The target was a SiaC family regulatory phosphoprotein domain-containing protein from Bacteroidales, possibly a single domain of it. The site comprised two helical stretches and their adjoining loops, with small hydrophobic side chains set among polar and charged ones.

Target sequence: MILSPLSHPLHLLPTEDEPEVLLDKESNIFRFTGKSMPEDPGKVFTPVMDWVSEYVKSPNPSTCIEFKMDYYNSSTARFFVEMLELFEDIHGKDSDIKILWYYHVDDVVIQERGEDLQAVISLPFEFIIYT

Starting minibinder, 85 residues: MKYSFILNVDGELVSVYVRITDDGVYALIIFDGDDIFLTFRVNIGDIEDVVEYLRGLNLDDEEREDLDEFLEELLEVVEELLEEQ

Predicted starting complex, target first:
Amino acid sequence: MILSPLSHPLHLLPTEDEPEVLLDKESNIFRFTGKSMPEDPGKVFTPVMDWVSEYVKSPNPSTCIEFKMDYYNSSTARFFVEMLELFEDIHGKDSDIKILWYYHVDDVVIQERGEDLQAVISLPFEFIIYT
Amino acid sequence: MKYSFILNVDGELVSVYVRITDDGVYALIIFDGDDIFLTFRVNIGDIEDVVEYLRGLNLDDEEREDLDEFLEELLEVVEELLEEQ
Repeated sequence: MILSPLSHPLHLLPTEDEPEVLLDKESNIFRFTGKSMPEDPGKVFTPVMDWVSEYVKSPNPSTCIEFKMDYYNSSTARFFVEMLELFEDIHGKDSDIKILWYYHVDDVVIQERGEDLQAVISLPFEFIIYT
Repeated sequence: MKYSFILNVDGELVSVYVRITDDGVYALIIFDGDDIFLTFRVNIGDIEDVVEYLRGLNLDDEEREDLDEFLEELLEVVEELLEEQ
């Protein structure tokens, strides 16, 4: 029996400078939360990119990706673009993709970061304000 | 239509992502070293703002040649889209 990498969720616990990442195909949960300014972006994001690369080969029929970020740096932004491009390739074909972008009512910067992504990523975004 | 490329500007990586649509050119430019994000959301007829910014970057000879080739392709695509309007 050959076990797929997607038989296991990927759960990266948050640190001071690293986000919480929860990717779970069976529960249909794809979530990025918190603060992201890792000193070694490759150490944090390579496992995530590997997971997503396998997921898009056999995705769920519907994929909702949630971002609830407090802050993130440029290396994280580049990673988000590159990761979301993998989902663009399957949107409307193998999966219906939707992006939920959460921002605090007082956080214009996070709102603008989501709009920046929306400008260059051809996936549907829903912006969700919270207090 | 999408284009992306990476430049090295004075030792700093700059990632450029461009999406061209029927009614606009969208660019996201990400500077790694200073956490600076620069976006252009311009009408397709105003592409020169993006081109002028990119041509003003301080690049080595190889990167300048890559940028010039990209800009030629970008401008050809934009010109075709404007003719279809």

None of these binders was made or assayed, so all structures and binding outcomes are predictions.

The binder presented a four-stranded sheet to the target. In the middle, its Y17, L28, I30 and F37 covered a patch that included target A77, V81 and V120. Around them, binder K2 formed salt bridges with target E85 and E88, binder D32 paired with target R78, and binder R19, D35 and T39 supplied hydrogen bonds. Every swap below is in the binder, and each variant was built on the best design so far and compared with it.

R19W/F37M was predicted to bind far more weakly than the starting design. Binder R19, on the second strand, had hydrogen-bonded to the backbone of target A119 and rested against V120. Binder F37, on the fourth, had covered target S74, A77 and R113. The variant could not be placed reliably, and losing either the flexible hydrogen-bond donor or the broad ring might have been responsible.

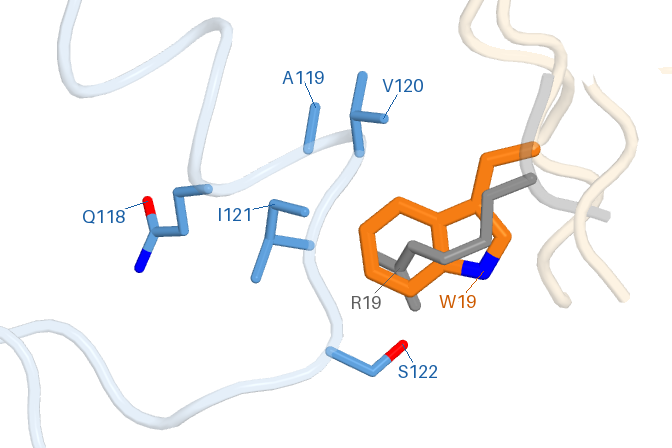
R19W is shown beside target Q118 through S122, with the old side chain gray, the new one orange and target residues blue. The close-ups each come from a single predicted structure, whose polar contacts are dashed; only those that persist from model to model count as bonds in the text.

Y17K/R19K/F37L underperformed badly in silico, yielding no dependable model of the complex. Binder Y17, on the second strand, had lain over target V81 and V120, a nonpolar surface probably ill suited to lysine. K19 kept arginine's charge with fewer hydrogen-bonding options, and L37 lacked the ring, so any of the three could have contributed.

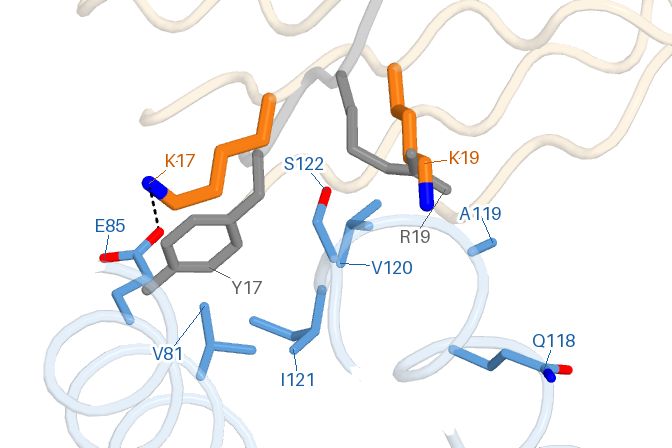
R19K and Y17K are shown with target V81, E85 and Q118 through S122.

A27I/L28I was expected to be a much weaker binder. On the third strand, binder A27 had only grazed target V120, while its neighbour L28 had fitted against target D116 and V120. No binding arrangement emerged with confidence. Isoleucine branches close to the backbone, so shape may have mattered here as well as hydrophobicity.

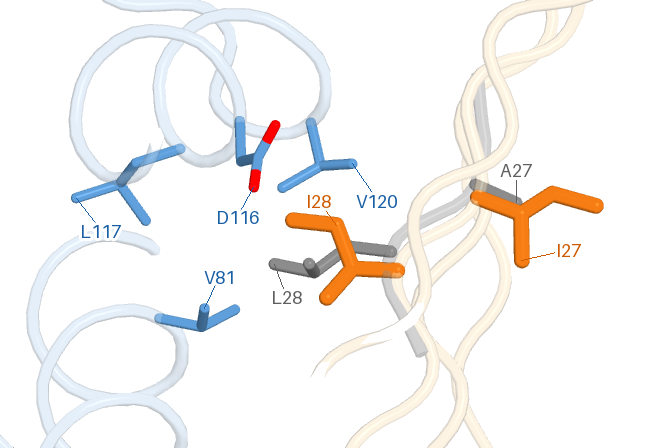
L28I and A27I appear beside target V81, D116, L117 and V120.

Y26W/T39Y/R41K was predicted to impair binding severely. Binder Y26 had leaned on target A119, and binder T39 had hydrogen-bonded to target D116, with the binder's R41 making only glancing contact nearby. Two bulkier aromatics might have crowded this helix, though the variant's placement was too uncertain to tell.

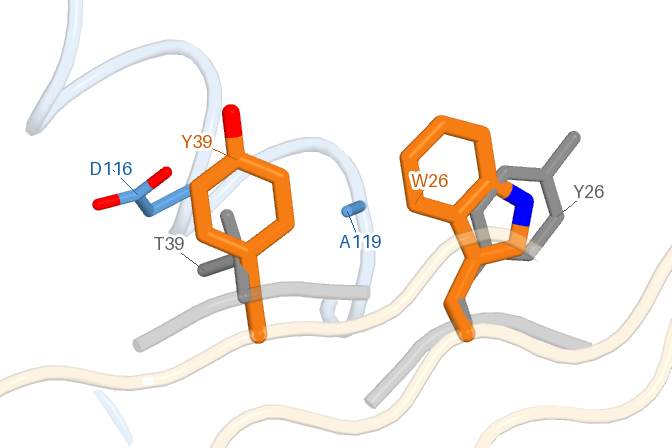
T39Y and Y26W are drawn with target D116 and A119.

With Y17F/I30L, the modelled interface improved greatly, and this became the best design so far. Binder F17 kept the contacts with target V81 and V120, while binder L30, on the third strand, retained target S74 and A77 and also reached R78. Shedding a hydroxyl beside two valines may have made the ring easier to bury, but this pair alone could not separate that from leucine's fit.

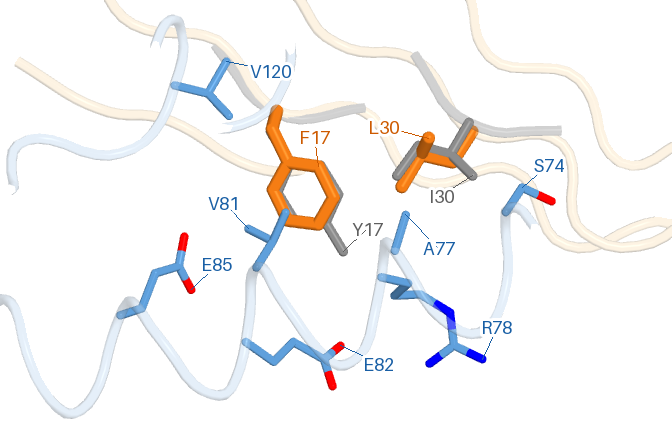
Y17F and I30L are shown among target S74, A77, R78, V81, E82, E85 and V120.

Y26A/F31K/F37M made the modelled interface deteriorate sharply. Binder A26 still met target A119, and binder K31 preserved a backbone hydrogen bond to target S74. Methionine at 37 kept most of the ring's partners but missed target A77. Elsewhere, packing against target D116 passed from binder L28 to T39. Poorer coverage of the central patch was one plausible cause, and loss of the F31 side chain another.

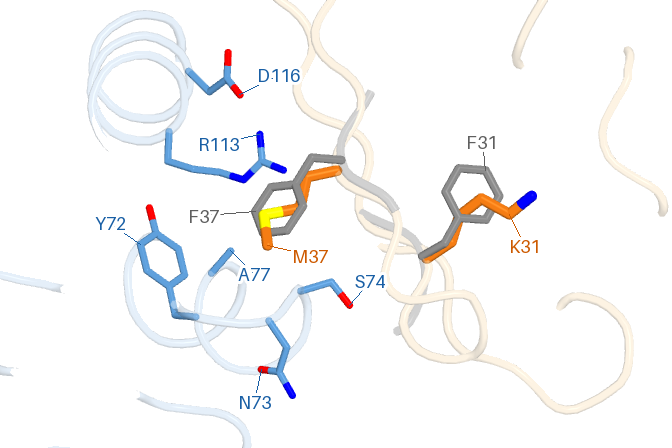
F37M and F31K appear with target Y72, N73, S74, A77, R113 and D116.

F17Y/A27L/D32N was predicted to bind much more weakly. The restored tyrosine gained a hydrogen bond to target E82, and binder L27 remained at the fringe of target V120. In the binder's loop, neutral N32 hydrogen-bonded to target S74 but gave up the S75 contact and the R78 salt bridge. Binder S15 also lost touch with that arginine. The new hydrogen bonds apparently did not compensate for the missing charge pair or the returning hydroxyl.

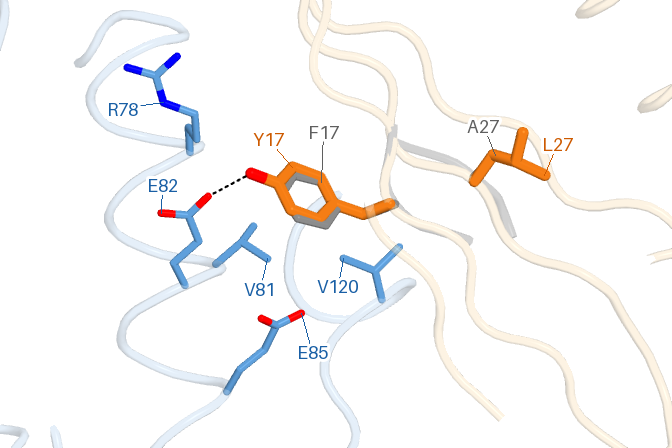
F17Y and A27L are shown with target R78, V81, E82, E85 and V120.

F17L/L30V/R41Q underperformed by a wide margin in silico, with no trustworthy bound structure. It shrank two binder side chains that had covered target A77, V81 and V120. It also removed binder R41, which by then hydrogen-bonded to the backbone of target E115 and formed a salt bridge with D116. Both packing and charge pairing may have suffered.

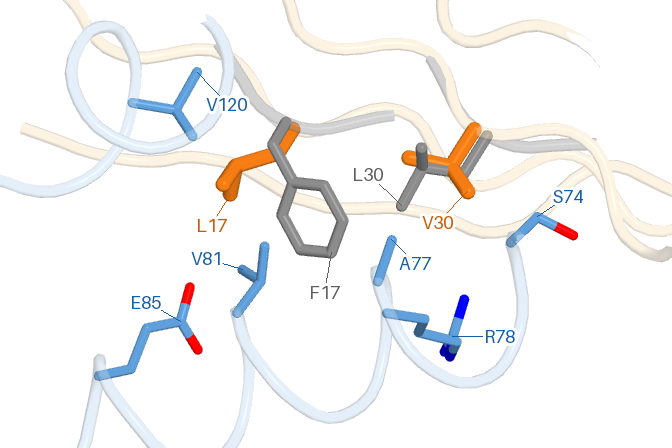
F17L and L30V are drawn against target S74, A77, R78, V81, E85 and V120.

Y26G/D35N/L71I was predicted to bind more tightly, and all three swaps were carried forward. Binder N35, on the fourth strand, kept aspartate's hydrogen bonds to target Y71 and the S74 backbone, along with its N73 contact. Glycine at 26 largely vacated target A119, against which binder R41 now settled, and binder T39 gained packing against target D116. Removing the tyrosine may have let the fourth strand sit closer. Binder I71, in the second helix, had no persistent target contact.

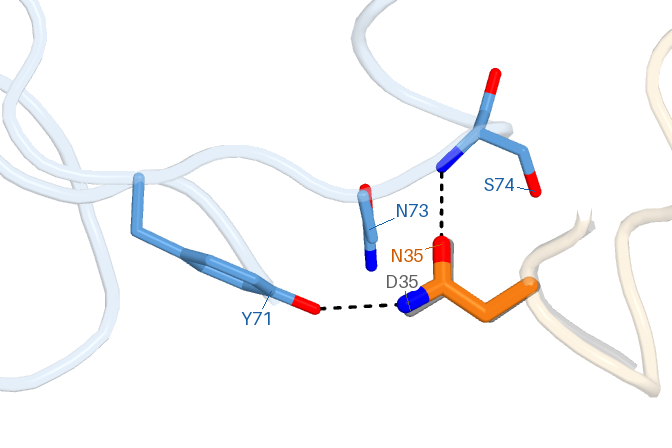
D35N is shown beside target Y71, N73 and S74.

Y3H/D32E/E63D was expected to be a far weaker binder, and its position on the target was unresolved. Of the three binder residues, only D32 had consistently engaged the target, at S75 and R78, and glutamate preserved its charge. The contacts did not explain the result; the swaps in the first strand and second helix might have affected the binder's own fold.

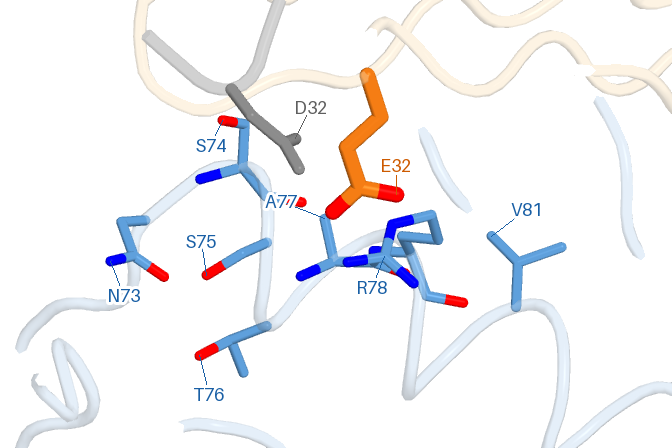
D32E, with the variant laid onto the earlier design's pose, appears near target N73 through R78 and V81.

L13K/T39V/V50I left predicted binding about the same and was not kept. Binder K13, on the second strand, lay against target R78, adding contact but bringing like charges together. Binder V39 still touched target D116 without threonine's hydrogen bond, and binder I50 stayed off the interface. That hydrogen bond seemed dispensable, unless a gain elsewhere masked its loss.

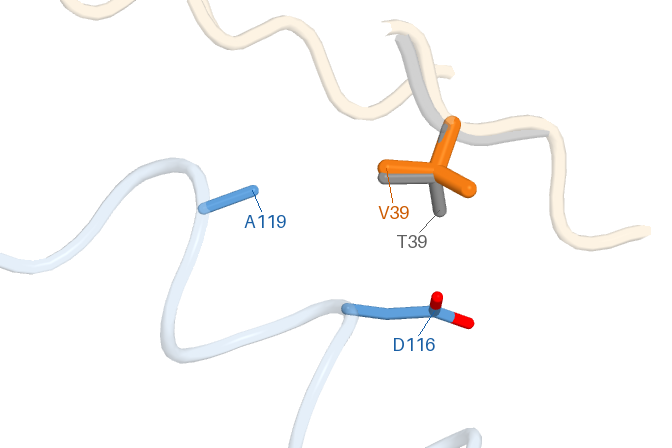
T39V is drawn with target D116 and A119.

L30I/N35D/L38K performed on a par with the best design so far in silico and was set aside. Binder I30 reached the same target residues as leucine, and binder D35 exchanged the hydrogen bond to target Y71 for another to S74. Binder K38 made no lasting contact, while neighbouring interactions around target Y72, S74 and S75 shifted. The tolerance for isoleucine suggested that Y17F had been the more important half of the earlier pair.

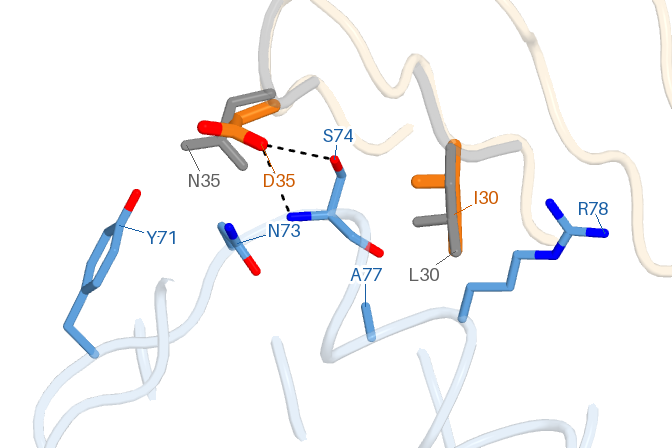
N35D and L30I appear beside target Y71, N73, S74, A77 and R78.

K2L/F31L/N35D was predicted to impair binding greatly, leaving no credible docked arrangement. Binder K2, on the first strand, had bridged target E85 and E88 and hydrogen-bonded to the V120 backbone, none of which a leucine side chain can do. Since N35D had just been tolerated in other company, the lost lysine was a likelier cause, although F31L could not be excluded.

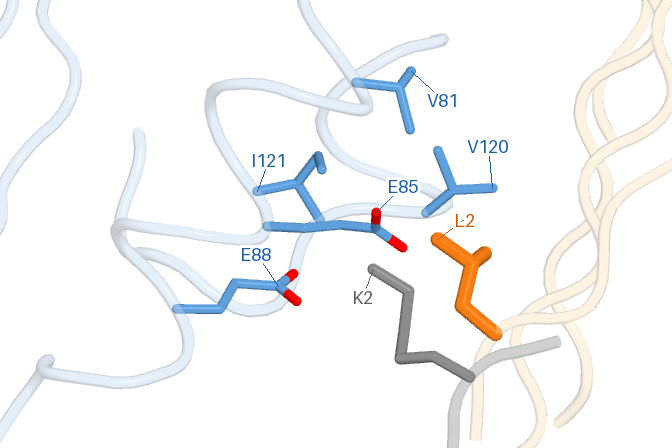
K2L is shown with target V81, E85, E88, V120 and I121.

With G26Y/F31N, the modelled interface deteriorated markedly. Binder Y26 reclaimed target A119 as binder R41 lost it, consistent with competition for that spot. Binder N31 no longer made the backbone hydrogen bond to target S74, although binder D32 gained one to the backbone of target S75. The phenylalanine may have helped hold its strand in position, but the two swaps were not separated.

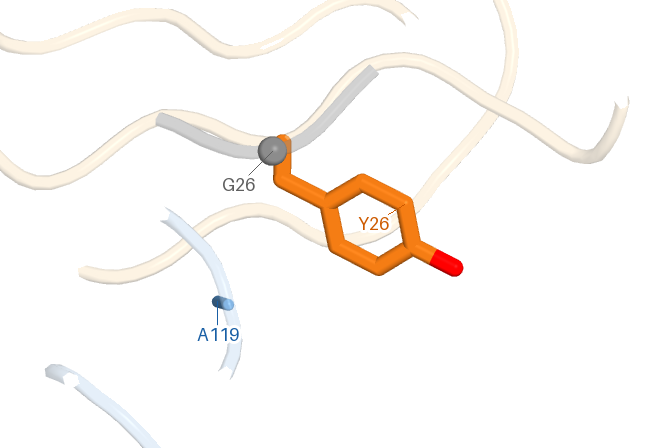
G26Y is drawn next to target A119.

S15E/R19V/L30T underperformed heavily in silico and could not be positioned with any certainty. Binder S15 had touched target R78, while binder R19 had hydrogen-bonded to target S122 and the A119 backbone. Valine could not replace those bonds, and threonine put a shorter, polar group where leucine had covered target A77. Any attraction between the new glutamate and target R78 was apparently insufficient.

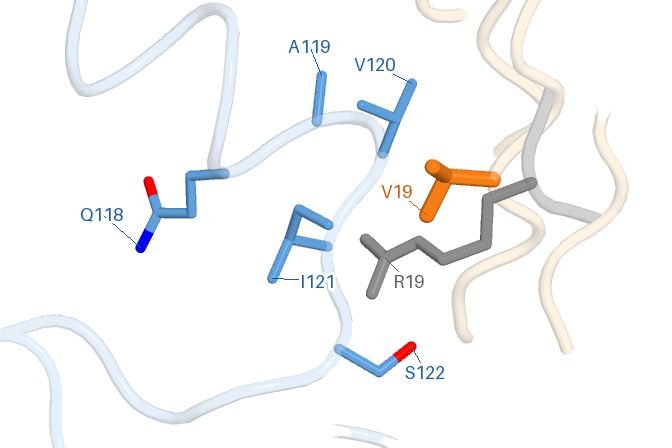
R19V, with the variant superimposed on the earlier design's pose, is shown with target Q118 through S122.

F17M/R19E/R41N was predicted to bind far more weakly, with no reliable complex to inspect. Binder F17 had spanned target R78, V81 and V120, and the two binder arginines had donated hydrogen bonds to the target backbone at A119 and E115. Glutamate would be a poor partner for backbone carbonyls, asparagine might fall short, and methionine lacked the ring's flat face.

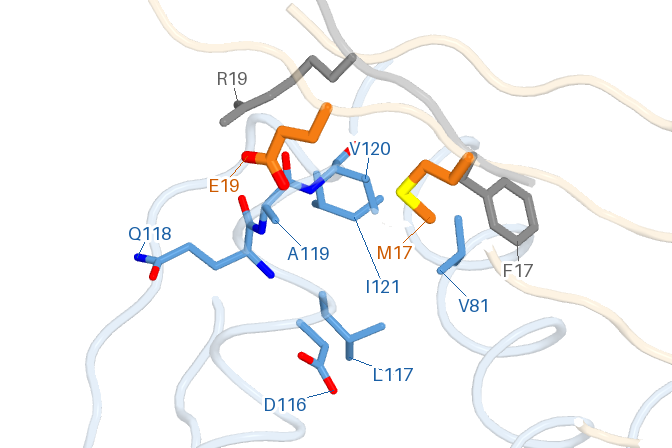
F17M and R19E, overlaid on the earlier design's pose, appear with target V81 and D116 through I121.

L13K/D32E/L74I outperformed the best design so far in silico and replaced it. Binder E32 kept the contact with target S75 and the salt bridge to R78, and its longer side chain now also lay along that arginine. Binder K13 touched target R78 too, despite their like charges, while binder I74, in the second helix, made no regular contact. Fuller enclosure of the arginine may have helped. The result also suggested that D32E alone had not caused the earlier setback.

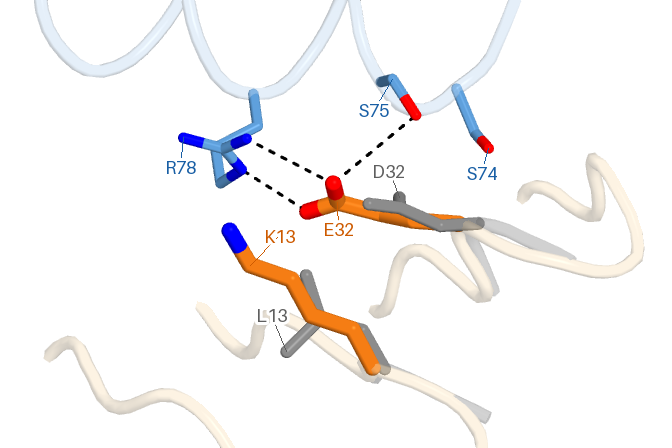
D32E and L13K are shown with target S74, S75 and R78.

K13L/R19F/L28E was expected to be a much weaker binder and produced no convincing bound model. It removed binder K13 from target R78 and took away the arginine that had hydrogen-bonded to target S122 and the backbone of A119 and I121. It also placed a carboxylate where binder L28 had met target D116 and V120, probably inviting both repulsion and the cost of burying a charge.

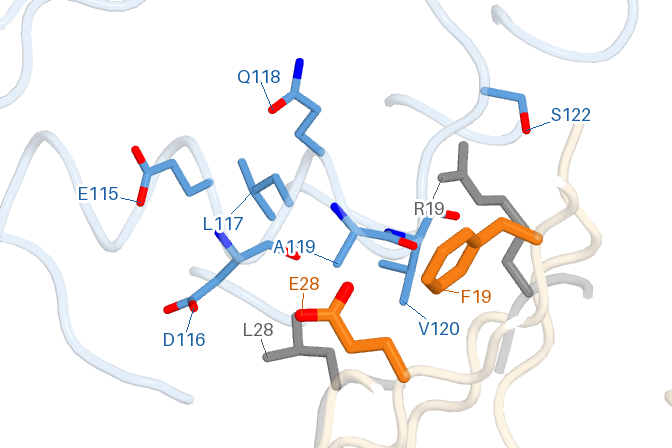
L28E and R19F, laid onto the earlier design's pose, are drawn with target E115 through V120 and S122.

D23K/E48N/D60S left the modelled interface essentially unchanged and was not adopted. These binder positions, two in loops and one in the first helix, had no sustained contact with the target before or after, which probably explained why their charges mattered little.

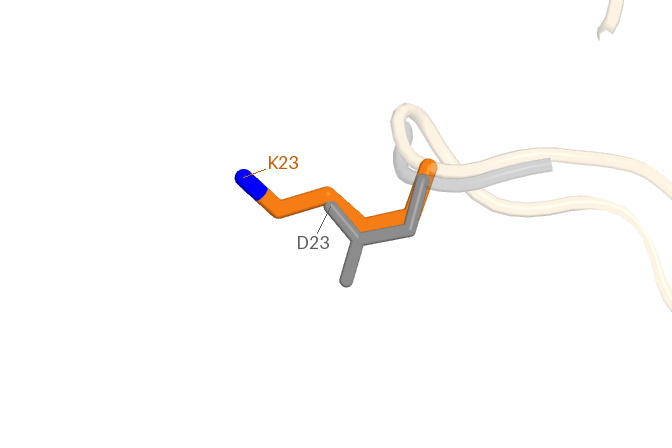
D23K is shown with no target residue close enough to be drawn.

The best design overall carried L13K/Y17F/Y26G/I30L/D32E/D35N/L71I/L74I. It was predicted to bind far more tightly than the starting design, and its interface was modelled with confidence.

Final sequence: MKYSFILNVDGEKVSVFVRITDDGVGALILFEGDNIFLTFRVNIGDIEDVVEYLRGLNLDDEEREDLDEFIEEILEVVEELLEEQ

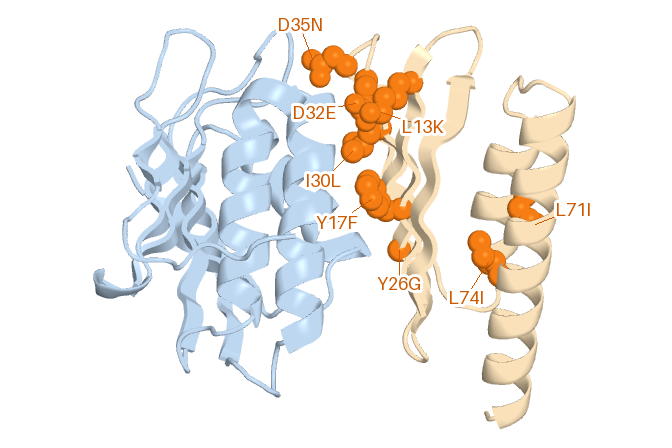
The whole final complex is shown with the target pale blue, the binder pale orange and the side chains that differ from the start as orange spheres.

The predictions favored a sheet with a closely fitted hydrophobic centre: binder F17 over target V81 and V120, binder L28 against target D116 and V120, leucine or isoleucine at binder position 30 over target A77, and binder F37 spanning target Y72 through S74, A77 and R113. Binder F31, whose backbone bonded to target S74, also seemed worth retaining.

At the rim, they favored long charged side chains with specific partners: binder K2 for target E85 and E88, binder E32 for target R78, binder R19 for the target backbone at A119 and I121 and for S122, and binder R41 for the backbone of target E115. Glycine at binder position 26 appeared to leave that last arginine room, while position 35 accepted asparagine or aspartate and position 39 threonine or valine.

The predictions disfavored variants that shrank the central hydrophobic residues or made them polar, restored bulk at position 26, neutralized position 32, or replaced binder K2, R19 or R41. Because every variant combined several swaps, these preferences are inferences from the overall pattern, best supported where different replacements agreed, as at binder R19 and F37.